The target is a winged helix-turn-helix domain-containing protein from Serratia fonticola: MVGYYLIDKKIVYNNDHGEILNLNEPEVKVKLSNPAAKCLQKLIDADHQIVSPDELIDDIWGQKGVIVGTNTLYQHIYILRKHLCSLGLDKNIIKTTPRSGFNIPQEFTIEPFQDEVEYVKQEDHQKQQQQVEEQPALAINASPPPKKQLIKKK

The starting design was a 78-residue minibinder: SEEEKKKLVNEALSYMYQYAYVIDDEDAMKEEIGEEVLKRIYKLIKKLEKKGYLGELKSDLFKKFRKQVKKVYKKYLQ

Modelled complex:
Amino acid sequence: MVGYYLIDKKIVYNNDHGEILNLNEPEVKVKLSNPAAKCLQKLIDADHQIVSPDELIDDIWGQKGVIVGTNTLYQHIYILRKHLCSLGLDKNIIKTTPRSGFNIPQEFTIEPFQDEVEYVKQEDHQKQQQQVEEQPALAINASPPPKKQLIKKK
Amino acid sequence: SEEEKKKLVNEALSYMYQYAYVIDDEDAMKEEIGEEVLKRIYKLIKKLEKKGYLGELKSDLFKKFRKQVKKVYKKYLQ
């Protein structure tokens, strides 16, 4: 499944391709370097919690057996911030906490983003019209709104 | 001392890259960096100046960072 994230309701991050764009100008895409994209993904996965420099280095380079210093990481953080800000995000989108690390502050929402939600809604609507049993509400599976994402978009 | 120079220069660059996002906002610099780390950065810059190690730190970004650290230090910590 292709993974997309909506950051601060403004920027779409395509995890599979390491690309970011602004919803209002989708033709302008920025391709992140692999280290910058992995950094962004790690910060997203941390759910607004602080990630230490050592954790970031290990995730980005440690699995490849490449040894880098913290200065290399900090250069990629600087570049990542510039790209995010160039597309309209707040300068504080990635916060530094001294001696602790980096995070995306809680005030900037991060949500899964899917283009194909509309197809699932159409399928759910058709199935809801079949109520022939008088049994308790469980028989309907109560239209709990399972927004299933069954469709790969084009 | 060439080793010392590289170490101190890299440390200054690390602080610069970590905090460049607040470089234009003196109150934000004080709040985001904090007094303890700001004093450490200030002392590091003064040491680089005293030892003449600033030759490799001529970027416009570093010059601005240096000026802003001194300004914030003088305003809030002196």
């Amino acid at each position: 499944m292709v993974g997309y994230y909506l950051i601060d309701k403004k920027i779409v991050y395509n995890n599979d391709h390491g690309e970011i764009l602004n919803l209002n100008e989708p033709e302008v895409k920025v391709k992140l370097s692999n280290p910058a994209a992995k950094c962004l993904q790690k910060l997203i996965d941390a759910d607004h919690q602080i990630v230490s420099p050592d954790e970031l280095i290990d995730d980005i380079w440690g699995q490849k057996g490449v040894i880098v210093g913290t200065n290399t990481l900090y250069q990629h953080i600087y570049i990542l911030r510039k790209h995010l800000c160039s597309l309209g995000l707040d300068k504080n989108i990635i916060k530094t906490t001294p001696r602790s690390g980096f995070n995306i502050p809680q005030e900037f929402t991060i949500e899964p983003f899917q283009d194909e939600v509309e197809y699932v809604k159409q399928e759910d609507h058709q199935k809801q019209q079949q109520q022939v049993e008088e049994q308790p509400a469980l028989a309907i599976n109560a239209s709990p709104p399972p927004k299933k994402q069954l469709i790969k978009k084009k | 001392s060439e080793e010392e120079k590289k170490k101190l220069v890299n440390e200054a660059l690390s602080y610069m890259y970590q905090y460049a996002y607040v470089i234009d906002d003196e109150d934000a610099m004080k709040e985001e960096i904090g007094e303890e780390v700001l004093k450490r950065i200030y002392k590091l810059i003064k040491k680089l100046e005293k030892k003449g190690y600033l030759g490799e730190l001529k970027s416009d970004l570093f010059k601005k960072f240096r000026k802003q650290v001194k300004k914030v230090y003088k305003k809030y910590l002196q």

The site combined a helical face of the target (N71, Y74, Q75, Y78, R81) with nearby loop and strand residues from K91 to F102. The binder's first helix supplied most of the contacts. All structures and outcomes here were computed, and none has experimental backing. Each mutant was made from, and compared with, the baseline, meaning the best design so far.

The first mutant was Y21L, in helix 1. The tyrosine lay against target R81, N92, K95 and T96 and hydrogen-bonded to the T96 backbone. After the change, predicted affinity was far lower. No reliable pose emerged, perhaps because leucine offers neither the ring nor the hydroxyl.

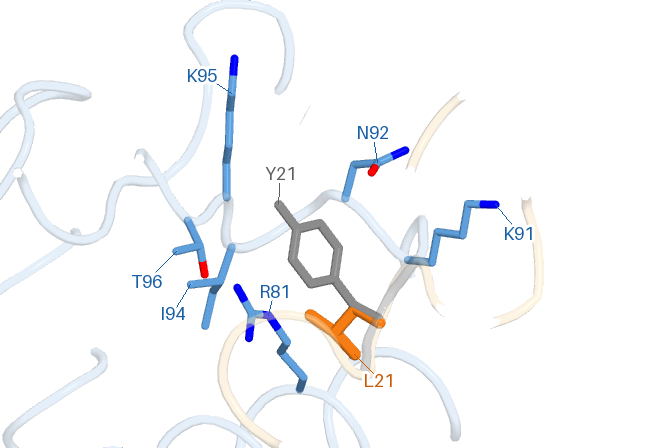
Y21L laid onto the baseline pose, with the old side chain gray, the new one orange and target residues, including R81, N92 and T96, blue. Dashes in these pictures mark polar contacts in a single prediction; the description keeps to bonds found in a majority of the models.

E36R reversed the charge of a helix 3 residue that formed a salt bridge with target R99. It was predicted to weaken binding. The binder's placement became uncertain, plausibly because an attraction had turned into a repulsion.

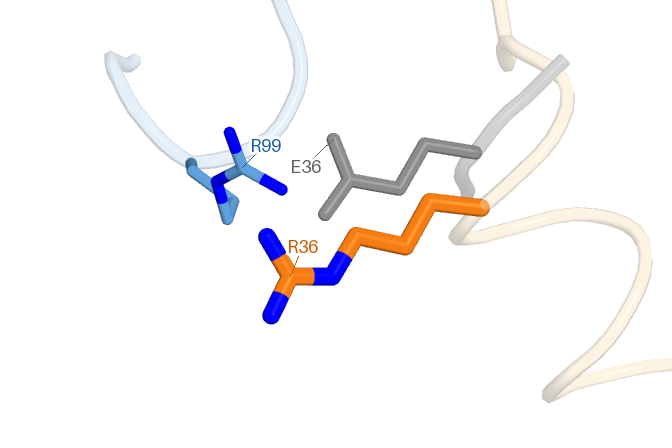
E36R beside target R99.

Q18Y and E32W came together. In helix 1, Q18 touched target Y74 and made backbone hydrogen bonds with R81 and T96; in helix 2, E32 grazed target K95, T96 and P98. The pair greatly hindered modelled binding and left no dependable pose. Tyrosine may have crowded the site, although neither change was tested alone.

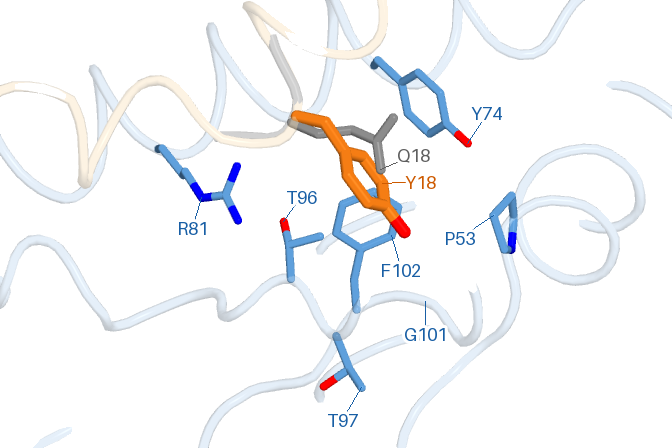
Q18Y laid onto the baseline pose, near target Y74, R81, T96 and F102.

I33R replaced a helix 2 residue that only brushed target P98. With it, the binder's hold was expected to loosen. The model settled on no clear arrangement; a positive charge near target R99 may have been unwelcome.

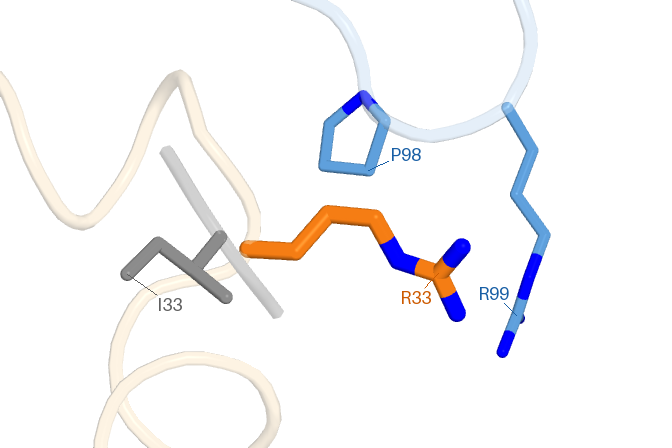
I33R with target P98 and R99.

Y21W enlarged the ring that sat against target R81, N92, K95 and T96. This mutant was predicted to associate far less readily than the baseline. It could not be placed reliably, suggesting that aromatic character alone did not replace tyrosine's shape and hydroxyl.

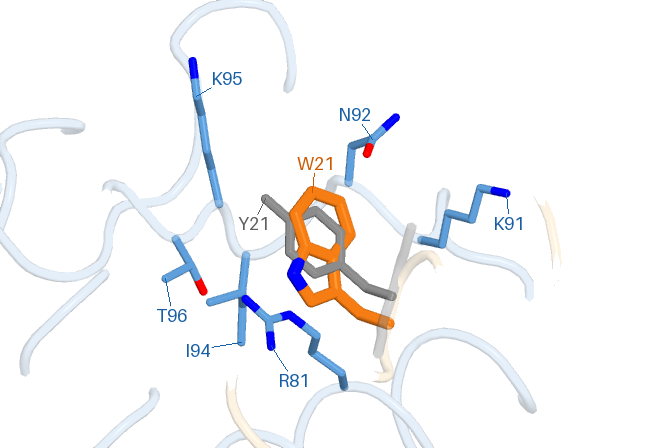
Y21W among target R81, N92, K95 and T96.

L61K altered the helix 4 leucine resting on target Y78. The modelled complex weakened sharply, and its geometry was uncertain. Lysine probably put a charge where the aromatic ring needed nonpolar cover.

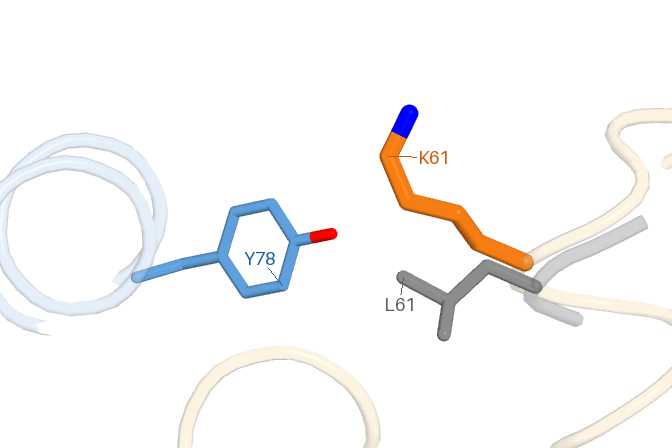
L61K beside target Y78.

S14L replaced a helix 1 serine that hydrogen-bonded to target N71 and touched Y74. Afterward, computed affinity was much lower. No trustworthy pose remained, possibly because leucine was too bulky for the space.

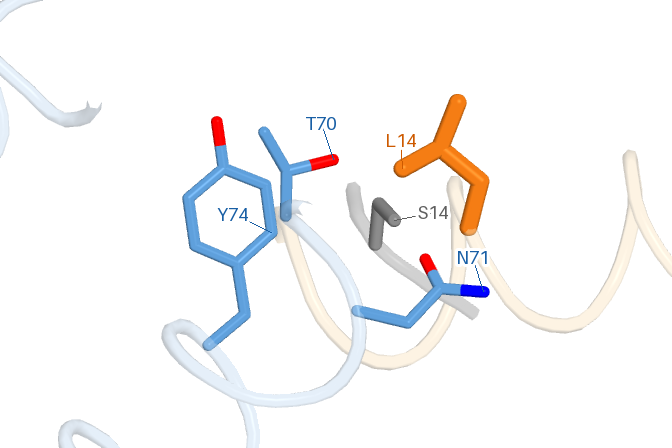
S14L near target T70, N71 and Y74.

Y21P was paired with R40K, changing both the tyrosine bonded to target T96 and a helix 3 arginine close to the like-charged target R99. Binding was predicted to weaken greatly, with no convincing pose. Proline, which disrupts helices, was the likelier cause, but the two effects were not separated.

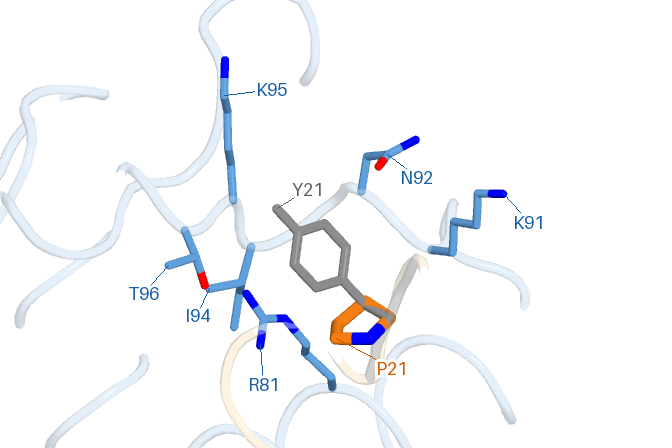
Y21P laid onto the baseline pose, near target R81, N92 and T96.

V37E put an acid in helix 3, where valine had rested against target P98. It helped predicted binding greatly and entered the baseline. The glutamate kept the P98 contact, lay along target R99 and formed a salt bridge with it, while binder E36 lost its own. Position 37 seemed better placed to combine packing with charge pairing.

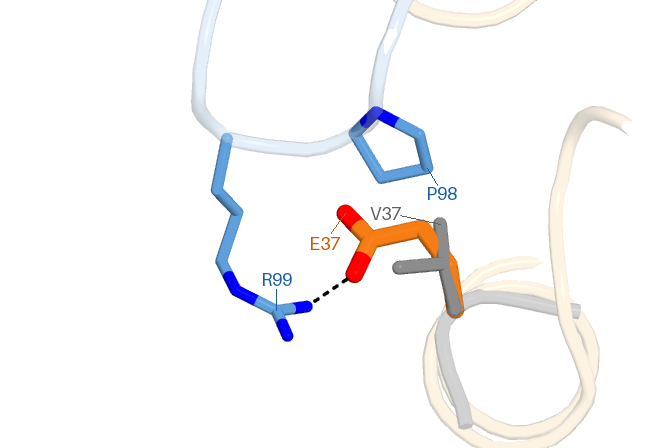
V37E with target P98 and R99.

E37D shortened that side chain, which touched target P98 and R99, by one carbon. The binder's hold was expected to loosen considerably. Aspartate kept the salt bridge but lost the packing. Binder E36 regained its bridge and N10 hydrogen-bonded to target N71, yet neither compensated, so glutamate's reach probably mattered beyond its charge.

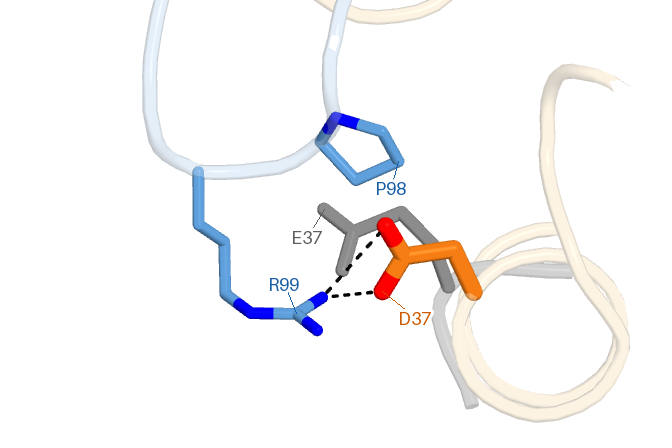
E37D with target P98 and R99.

A28Q lengthened a helix 2 residue that had no lasting contact with the target. The mutant was predicted to associate more readily and became the baseline. Glutamine hydrogen-bonded to target K91 and N92, apparently reaching a polar loop that alanine could not.

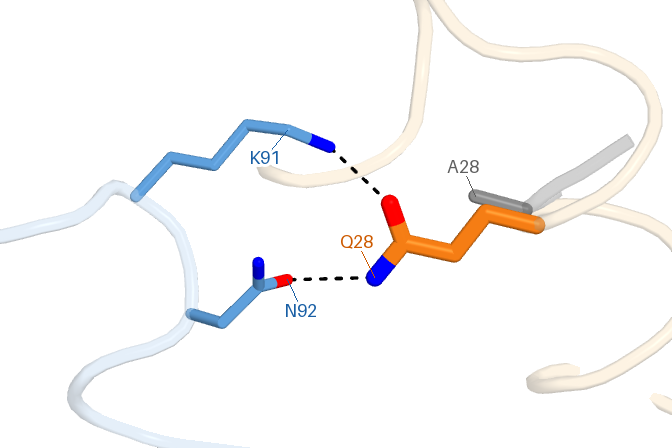
A28Q near target K91 and N92.

L13A trimmed a helix 1 leucine that skimmed target N71. The modelled complex stayed about as stable, and the change was not kept. Alanine made no persistent contact, suggesting that this side chain contributed little to the interface.

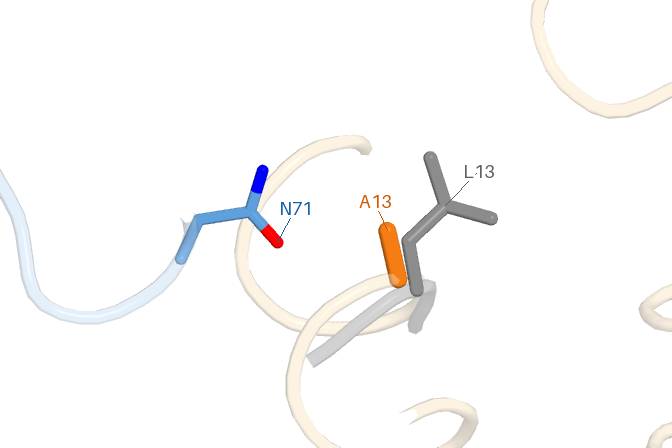
L13A near target N71.

Q28L and E32W changed the glutamine bonded to target K91 and N92 and the glutamate at the fringe of K95, T96 and P98. Predicted affinity fell steeply. Binder L28 scarcely reached target K91, although W32 settled against K91 and N92, and binder Y21 also met K91. Trading hydrogen bonds for nonpolar bulk probably suited this loop poorly, but neither change could be blamed alone.

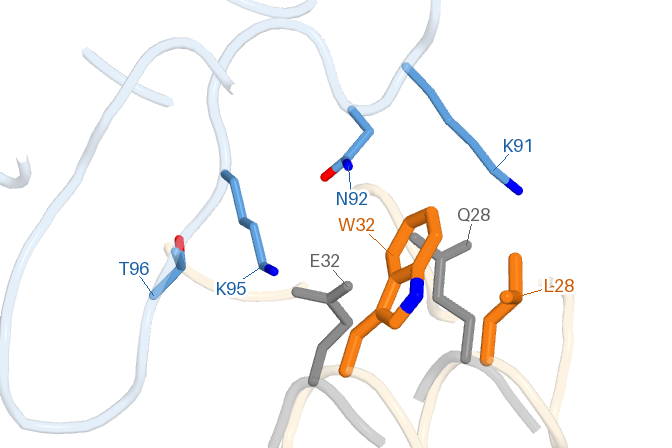
Q28L and E32W near target K91, N92, K95 and T96.

S14G and V22L both lay in helix 1, where the serine contacted target N71 and Y74 and the valine grazed K91. Together they were predicted to strengthen binding, and both joined the baseline. G14 and L22 touched those same partners only lightly, but binder N10 gained a backbone hydrogen bond with target N71, and binder Y19 reached target P98. Glycine may have let the helix settle differently, consistent with the result for bulky S14L, though its share was not isolated.

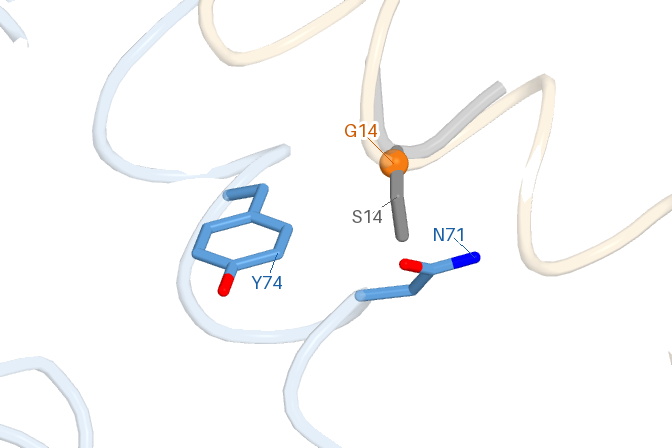
S14G beside target N71 and Y74.

R40W replaced the arginine that now leaned on target R99 despite their like charges. It was roughly neutral for predicted binding and was set aside. Tryptophan found no steady partner, so relief from repulsion may have been offset by lost packing.

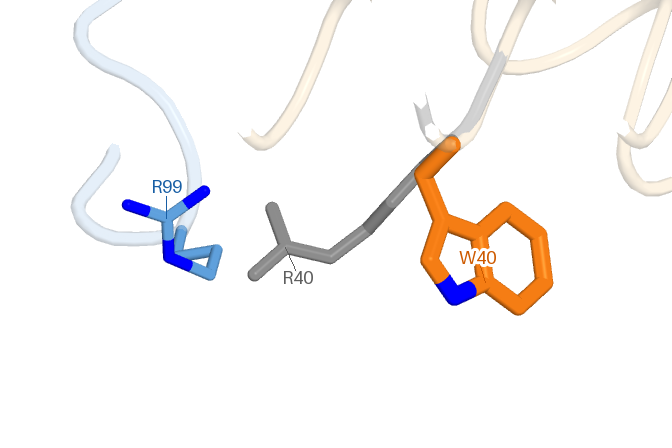
R40W near target R99.

Y21I and R40Y replaced the tyrosine contacting target R81, N92 and T96 and the arginine beside target R99. With both present, the hold was expected to loosen greatly. I21 touched target R81, K82 and C85 without the T96 bond, and Y40 made no regular contact. Among other shifts, binder E32 gained a salt bridge to target R81, while binder Y19 and Q28 lost target P98 and K91, respectively. Given the earlier single changes, position 21 was the likelier cause.

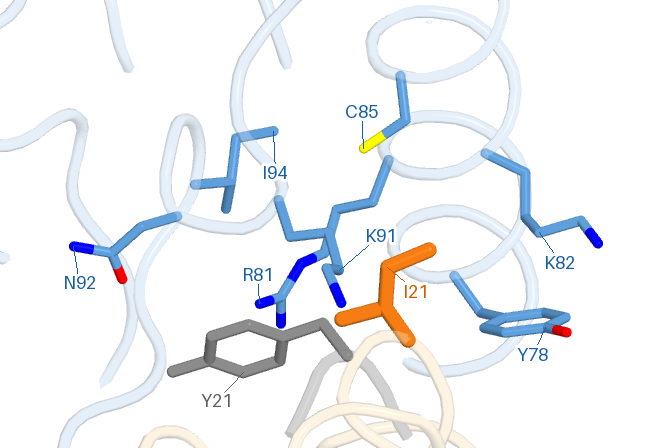
Y21I among target Y78, R81, K82, C85 and N92.

Q28R and R40I altered the glutamine bonded to target K91 and N92 and the arginine against R99. The mutant was predicted to associate about as readily as the baseline and was not adopted. R28 rested on target N92 without the hydrogen bonds, and I40 had no stable contact. Binder E32 gained target K95, while binder Y19 lost target P98. These contacts did not clearly explain the even result.

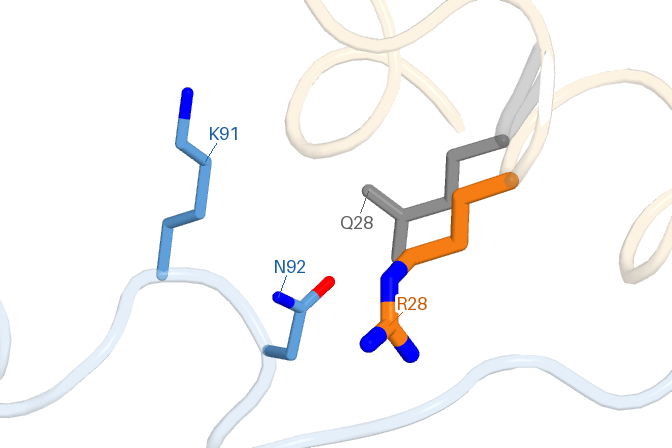
Q28R near target K91 and N92.

Y21R put a positive charge in place of the ring that lay on target R81 and N92 and bonded to T96. Owing to this change, the modelled complex weakened greatly. Arginine hydrogen-bonded to N92 but lost the T96 bond and pressed against R81. That loss and the charge repulsion probably outweighed gains elsewhere, including a salt bridge from binder D25 to target K91.

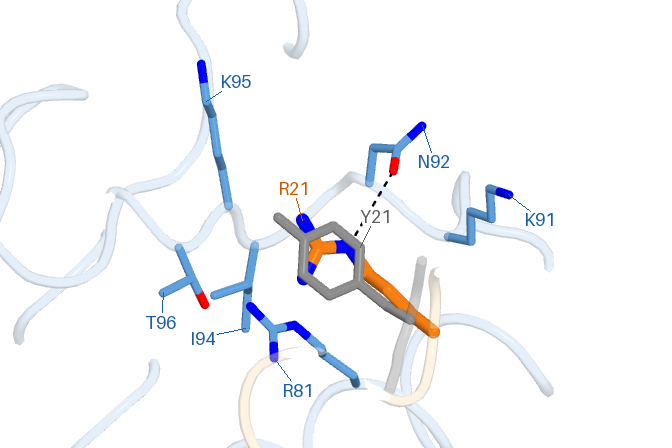
Y21R among target R81, K91, N92 and T96.

The best design carried S14G, V22L, A28Q and V37E. Its interface was modelled with confidence, and it was predicted to bind far better than the starting design.

Its sequence was: SEEEKKKLVNEALGYMYQYAYLIDDEDQMKEEIGEEELKRIYKLIKKLEKKGYLGELKSDLFKKFRKQVKKVYKKYLQ

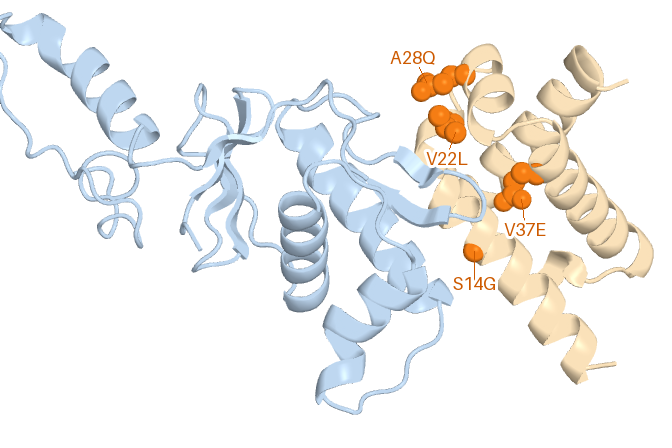
The whole final complex, with the target pale blue, the binder pale orange and the side chains that differ from the start as orange spheres.

For this target, the predictions favored an interface carried by the binder's first helix: Y17 against target Y74, Q75 and Y78; Q18 against target Y74, R81, T96 and F102; and Y19 against target T96 and P98. They especially favored tyrosine at binder position 21, packed on target R81 and N92 and bonded to the T96 backbone. Around that core, they preferred nonpolar L61 over target Y78, a glutamate at 37 long enough to engage both target P98 and R99, and a long polar residue such as glutamine at 28 for the target's K91 and N92. A small residue suited binder position 14, with glycine tested only alongside L22, while positions 13 and 40 tolerated change.

The predictions argued against replacing binder Y21, adding bulk at 14, shortening the acid at 37, or placing positive charge at 33, 36 or 61. Tryptophan at 32 also remained suspect, although it was never tried alone.